Q: The target is the UPF0145 protein TICRE_06310: MILVNTDYITGKELEMLSLVKGSTIQTKNVGKDISQGLKHLIGGELKAYNEMMNDARALATKRMVEEAISLEADAVVNIRYASAAIMQGAAEVIVYGTAVKFK

The starting nanobody is: QWQLVESGGGLVQAGGSLRLSCTASGFTFSKFILGWYRQTAGNEREWVALITSHGYPSYADSVKGRFTISRDNAKNTVYLQMNSLKPEDTAVYYCTASLVDIERWLLTDYWGQGTPVTVSS

Backbone model:
Amino acid sequence: MILVNTDYITGKELEMLSLVKGSTIQTKNVGKDISQGLKHLIGGELKAYNEMMNDARALATKRMVEEAISLEADAVVNIRYASAAIMQGAAEVIVYGTAVKFK
Amino acid sequence: QWQLVESGGGLVQAGGSLRLSCTASGFTFSKFILGWYRQTAGNEREWVALITSHGYPSYADSVKGRFTISRDNAKNTVYLQMNSLKPEDTAVYYCTASLVDIERWLLTDYWGQGTPVTVSS
């Protein structure tokens, strides 16, 4: 599946199918299984949280692509990533874009 | 040549347990999101469990507390431990491996052939 943040793909004419999105929710306080590393901040970067955020973006992207595949899309264009606090210690990571088919 | 091979499916009585395994050949799991989906006759495939490359699991509400996903990157294997099985868990279970490659602007998604699980009442 081709994934771009532009609203076009060079050399392709696009048929618009639908908006698609994927999301996952993460918590900062689920970290009973976050190792002793949470207790040791290093240079202002939390390695365990970086790994979780990278994983969350990847998982959200996979979920968006599954929606696009169910529409028989060739690509998703105009991709945007967002995160937002939804409650104390929890945030949503969302990705969205336009599923398209090549003409 | 890429392959995902599921094993461990079969017939089990309600309340029983089963452990599914899925082994990859031709690629390494380490950067992949791994997971299990299931499909009943006449229905769309549904998500069961996913585990990220760094080992963070997530579960569908219908299996939470009963199923456990795990990965062993050294063996290129992902597992699904299914406990307290119900007749509603009867389905073909599919292993999946997904790589989001934002530098290549694509998602790669591999699927196994499926292993049937039947839970009798």

How does it sit on the target?

A: All structures here are predicted, and effects on binding are computed from them, not measured. Numbering runs sequentially along each chain, without an antibody scheme.

The nanobody lies along a target helix. In CDR2, Thr52, Ser53 and His54 hydrogen-bond to target Asp55. Target Lys62 is surrounded by the nanobody's Ile33, Leu50, Ser98, Leu107 and Asp109, while framework Tyr37 hydrogen-bonds to target Glu66. CDR3 also pairs its backbone with the target's first strand, at Met1 and Leu3.

Q: The first step mutates the nanobody's CDR3 with Thr96→Trp. The threonine only grazes target Lys62. What happens?

A: The predicted effect is negative, and the variant has no reliable pose. Tryptophan may be too bulky here. The starting design remains the parent, the best so far, on which the next step builds.

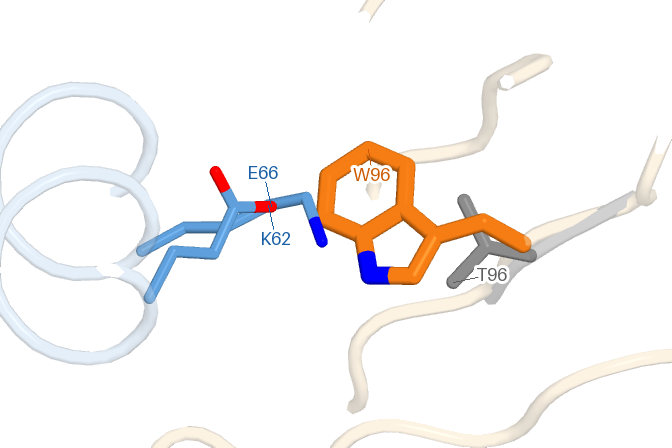
Thr96→Trp is overlaid on the parent's pose, with the old side chain gray, the new one orange and target Lys62 and Glu66 blue. The close-ups each come from a single predicted structure, whose polar contacts are dashed; some don't hold up in repeat predictions, and the text doesn't count them.

Q: What about Ile33→Phe in CDR1, where isoleucine rests against target Ala58 and Lys62?

A: This is a poorer predicted binder, and its placement is uncertain. An aromatic ring probably fits badly so close to the helix.

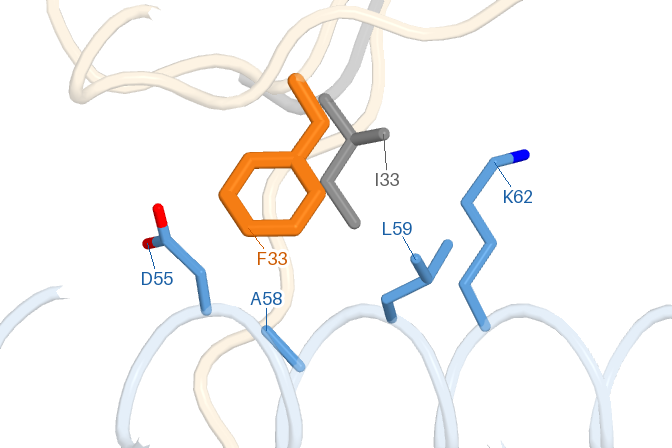
Ile33→Phe is shown with target Asp55, Ala58, Leu59 and Lys62.

Q: Next come Thr52→Pro, Ser98→Arg and Leu107→His. On the target, the threonine bonds to Asp55, the serine to Lys62, and the leucine contacts Met1, Lys62 and Val65.

A: Together they are predicted to weaken binding, with no dependable pose. Losing two hydrogen-bonding hydroxyls or adding positive charge near Lys62 could hurt, but no single mutation can be blamed.

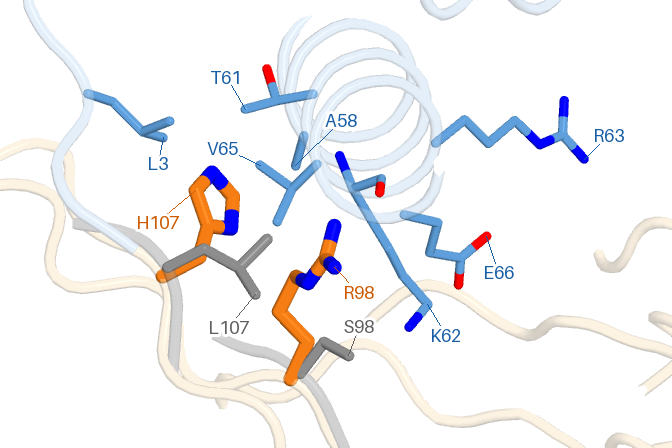
Leu107→His and Ser98→Arg are overlaid on the parent's pose near target Leu3, Lys62 and Val65.

Q: And Leu107→Tyr alone, replacing that same leucine?

A: It is predicted to boost binding greatly, and becomes the parent. Tyr107 keeps the backbone bond to target Met1 and the packing against Lys62 and Val65, adding contact with Leu3 and a hydrogen bond to Lys62. Tyrosine seems to tie strand and helix together, outweighing the loss of nanobody Asp109's salt bridge to Lys62.

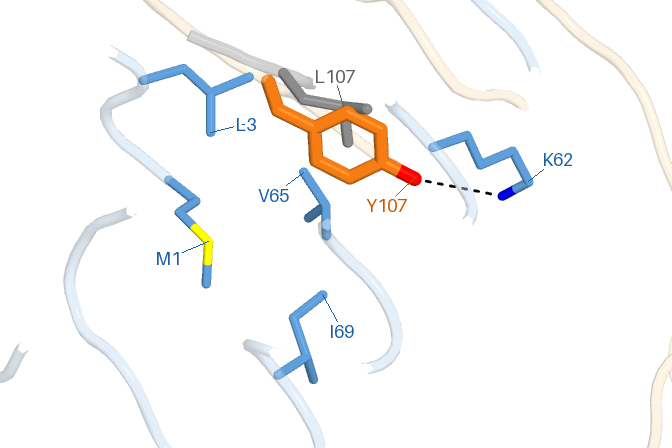
Leu107→Tyr is shown with target Met1, Leu3, Lys62 and Val65.

Q: What of Ser53→Pro, Ser58→Ile and Ser98→Asp? The first serine bonds to target Asp55, the second brushes Leu59 and Arg63, and the third bonds to Lys62.

A: Predicted binding is about unchanged, so the parent stays. Asp98 forms a salt bridge with target Lys62 and Ile58 meets Leu59, but position 53 loses its hydrogen bond and some packing elsewhere disappears. Gains and losses may cancel.

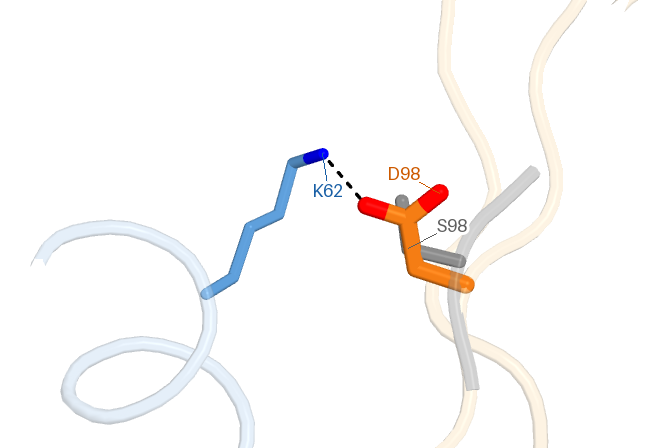
Ser98→Asp is shown beside target Lys62.

Q: Now take Ile33→Trp, Thr52→Arg and Tyr56→Trp. Between them, the old residues cover target Met52, Asp55, Ala58, Leu59 and Lys62.

A: The predicted effect is strongly negative. No trustworthy pose emerges, though three larger side chains plausibly crowd a face that already fits closely.

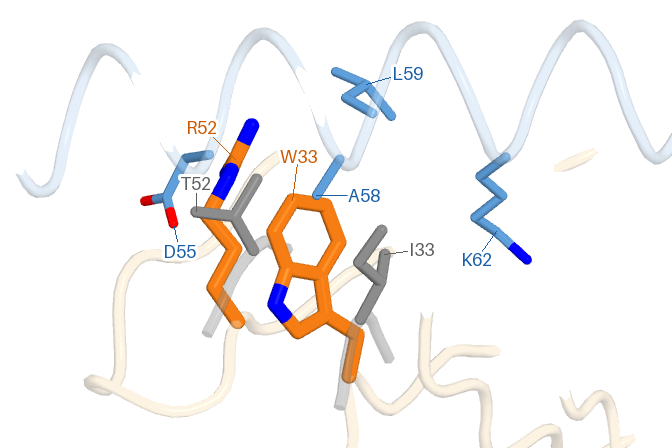
Ile33→Trp and Thr52→Arg appear with target Asp55, Ala58, Leu59 and Lys62.

Q: How do Gly55→Lys, Ser98→Asp and Leu106→Val fare? The glycine skims target Asp55, the serine bonds to Lys62, and the leucine skims Met1 and Ile2.

A: They are predicted to diminish binding. Asp98 again pairs with target Lys62, but Lys55 finds no stable partner, Val106 stays peripheral, and several packing contacts elsewhere go. Losing glycine's flexibility might strain CDR2, although this step does not isolate it.

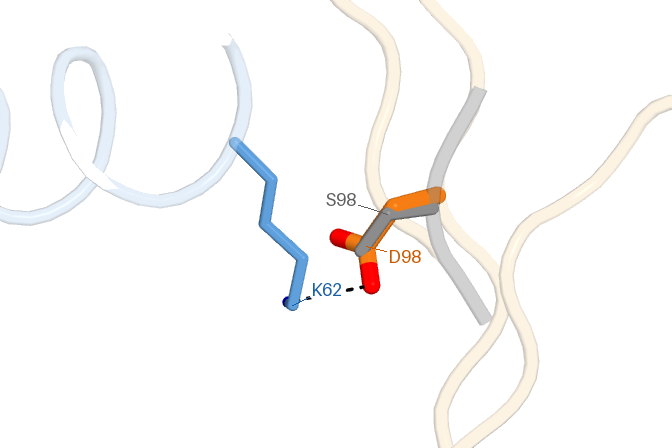
Ser98→Asp is drawn with target Lys62.

Q: Consider Leu50→Asp, Val100→Leu and Asp109→Phe. The leucine lies against target Lys62, the valine against Ala58 and Thr61, and the aspartate just reaches Ile69.

A: The predicted effect is roughly neutral. Asp50 forms salt bridges with target Lys62 and Arg63, Leu100 shifts to Leu3, and Phe109 meets Lys62, Glu66 and Ile69. The nanobody's His54 and Ser98 each lose a hydrogen bond, perhaps offsetting those gains.

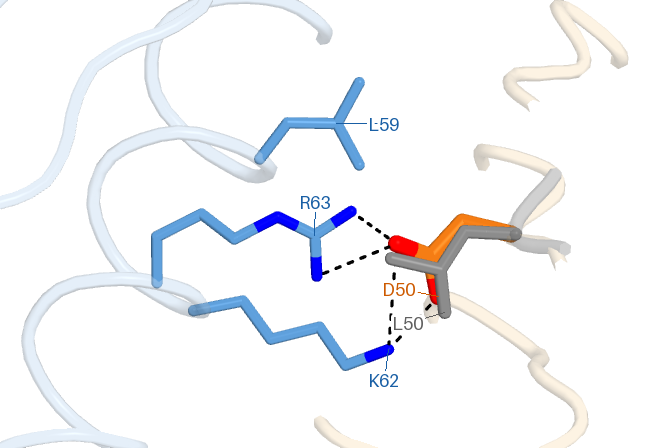
Leu50→Asp is shown with target Leu59, Lys62 and Arg63.

Q: What about Ser53→Pro with Trp105→Gly? The serine bonds to target Asp55, while the tryptophan touches Val4 and makes a backbone bond to Leu3.

A: The pair is predicted to strengthen binding and is carried forward. Pro53 nestles against target Asp55, Gly105 keeps the backbone bond, and nanobody Leu106 now meets target Ile2. Proline may steady CDR2 while glycine lets CDR3 settle against the strand, but their shares cannot be separated.

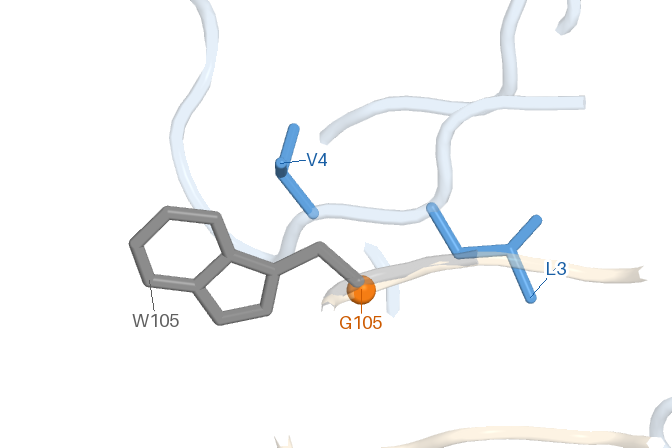
Trp105→Gly is shown with target Leu3 and Val4.

Q: Then Ile33→Leu and Ile102→Leu? The first isoleucine contacts target Ala58, Leu59 and Lys62, and the second hardly reaches Tyr81.

A: Predicted binding holds level, and the parent stays. Both leucines keep those contacts, as might be expected of similar side chains. Nanobody Asp109 regains its salt bridge to target Lys62 without evident benefit.

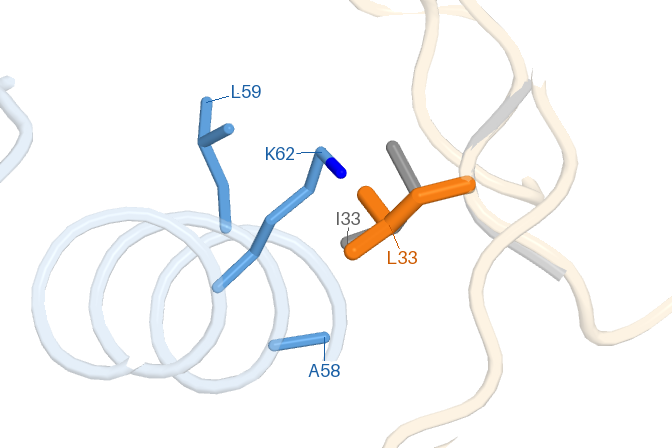
Ile33→Leu appears with target Ala58, Leu59 and Lys62.

Q: And Leu50→Met with Gly105→Val? The leucine touches target Lys62, and the glycine bonds to Leu3's backbone.

A: That gives a poorer predicted binder. Met50 adds contact with target Leu59, and Val105 keeps the backbone bond while pressing against Leu3 and Val4. These added contacts do not explain the decline.

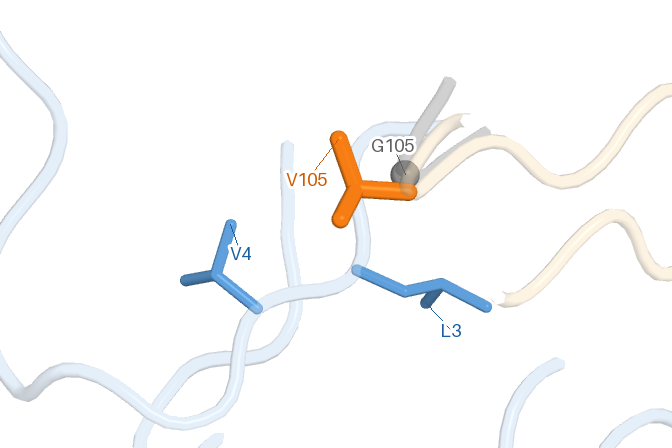
Gly105→Val is shown with target Leu3 and Val4.

Q: Next are Ser58→Glu, Ile102→Tyr and Leu106→Arg. The serine grazes target Leu59 and Arg63, the isoleucine grazes Tyr81, and the leucine rests on Ile2.

A: The predicted effect is positive, and all three join the parent. Glu58 forms a salt bridge with target Arg63, whereas Tyr102 and Arg106 make only glancing contacts. The charge pair is a plausible contributor, but is not isolated here.

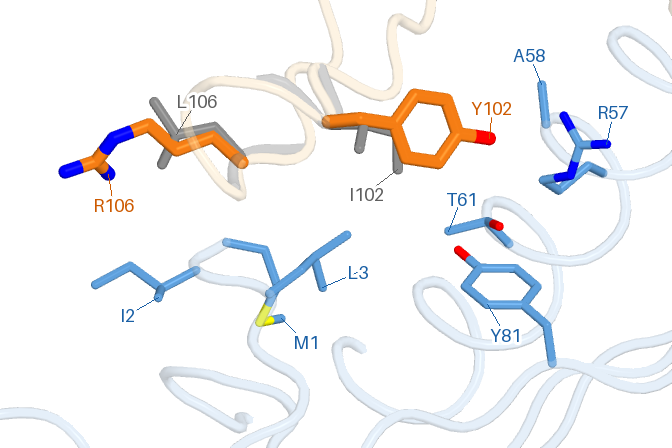
Leu106→Arg and Ile102→Tyr appear with target Met1, Ile2, Leu3, Arg57 and Tyr81.

Q: What follows from Ile33→Pro, Tyr107→Trp and Asp109→Tyr? The isoleucine lies on target Ala58, Leu59 and Lys62, the tyrosine links Met1 and Leu3 with Lys62 and Val65, and the aspartate brushes Lys62.

A: They are predicted to weaken binding sharply, leaving no credible pose. Proline could distort the backbone, and tryptophan lacks the hydroxyl that probably bonds to Lys62, though any of the three may contribute.

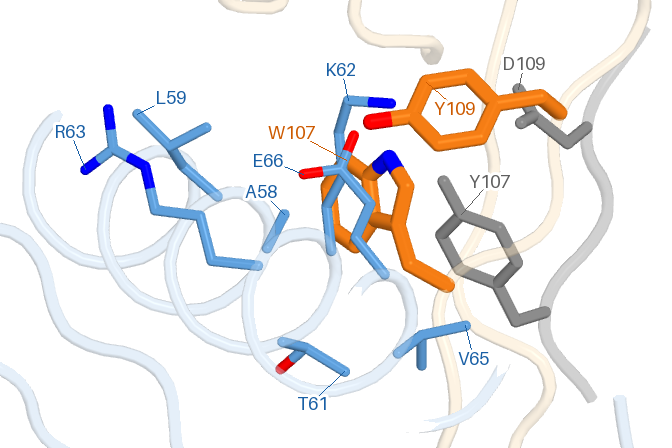
Tyr107→Trp and Asp109→Tyr are overlaid on the parent's pose near target Lys62, Val65 and Glu66.

Q: How about Phe29→Ile, Ser98→Asp and Tyr102→Leu? The phenylalanine has no lasting contact, the serine bonds to target Lys62, and the tyrosine skims Arg57, Ala58, Thr61 and Tyr81.

A: There is little predicted change. Ile29 and Leu102 stay marginal. Asp98 makes its salt bridge, but nanobody Tyr107 loses its hydrogen bond to target Lys62, suggesting one interaction is traded for another.

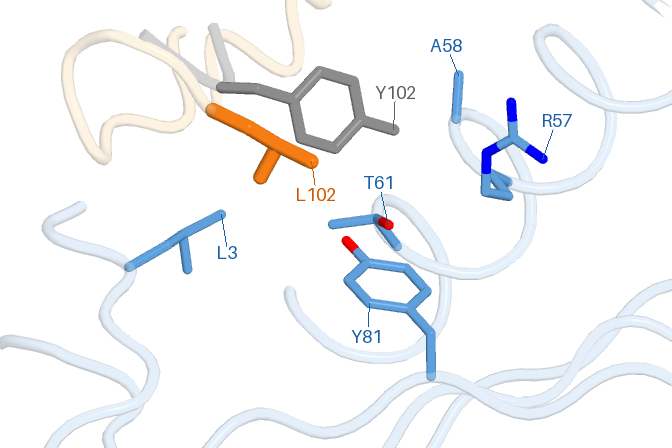
Tyr102→Leu is shown with target Leu3, Arg57, Ala58, Thr61 and Tyr81.

Q: What does Glu58→Trp do, given the glutamate's salt bridge with target Arg63?

A: Predicted binding is much the same, so Glu58 stays. Tryptophan leans on target Thr24 and Leu59 instead, and that packing apparently substitutes for the charge pair.

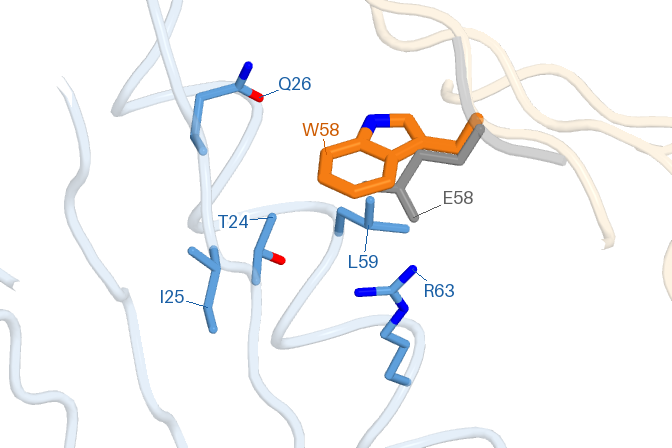
Glu58→Trp is shown with target Thr24, Leu59 and Arg63.

Q: And Arg106→Leu, where arginine lightly touches target Met1, Ile2 and Leu3?

A: The predicted effect is about neutral, and the parent keeps Arg106. Leucine restores packing with target Ile2, while nanobody Val100 loses contact with target Ala58. Arginine therefore probably contributes little to the earlier gain.

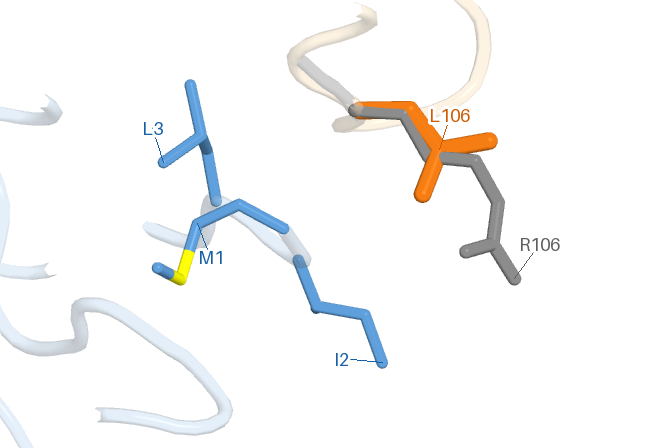
Arg106→Leu is shown with target Met1, Ile2 and Leu3.

Q: Which design comes out best overall?

A: It carries Ser53→Pro, Ser58→Glu, Ile102→Tyr, Trp105→Gly, Leu106→Arg and Leu107→Tyr. It is a far better predicted binder than the start, with a confidently modelled interface.

Its sequence is: QWQLVESGGGLVQAGGSLRLSCTASGFTFSKFILGWYRQTAGNEREWVALITPHGYPEYADSVKGRFTISRDNAKNTVYLQMNSLKPEDTAVYYCTASLVDYERGRYTDYWGQGTPVTVSS

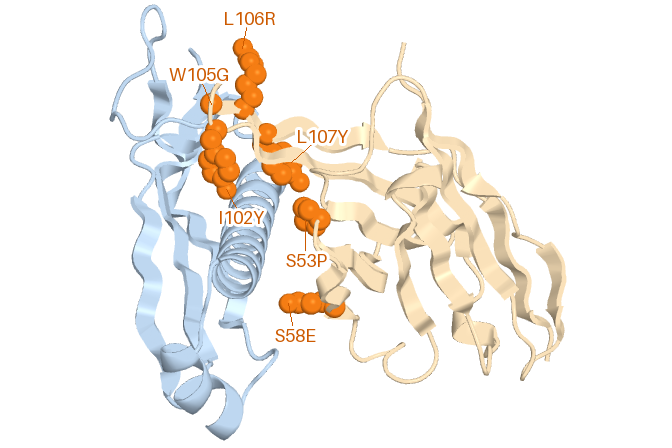
The final complex shows the target in pale blue and the nanobody in pale orange, with mutated side chains as orange spheres.

Q: So what does this target want from a binder?

A: The predictions favor gripping the helix and first strand together. The clearest preference is tyrosine at nanobody position 107, spanning target Leu3, Lys62 and Val65. Position 33 suits isoleucine or leucine against target Ala58 and Leu59. The nanobody's Thr52 and His54 supply hydrogen bonds to target Asp55, Ser98 to Lys62, and Tyr37 to Glu66.

Nanobody position 105 holds the strand through its backbone, and glycine there is favored together with Pro53. Position 58 accepts either glutamate for a salt bridge or tryptophan for packing, while 102 and 106 appear tolerant.

The predictions argue against aromatic bulk at 33 or 96, and against enlarging several helix-facing residues at once. Extra salt bridges to target Lys62 bring no predicted gain in these combinations, so a new contact should be weighed against those it displaces.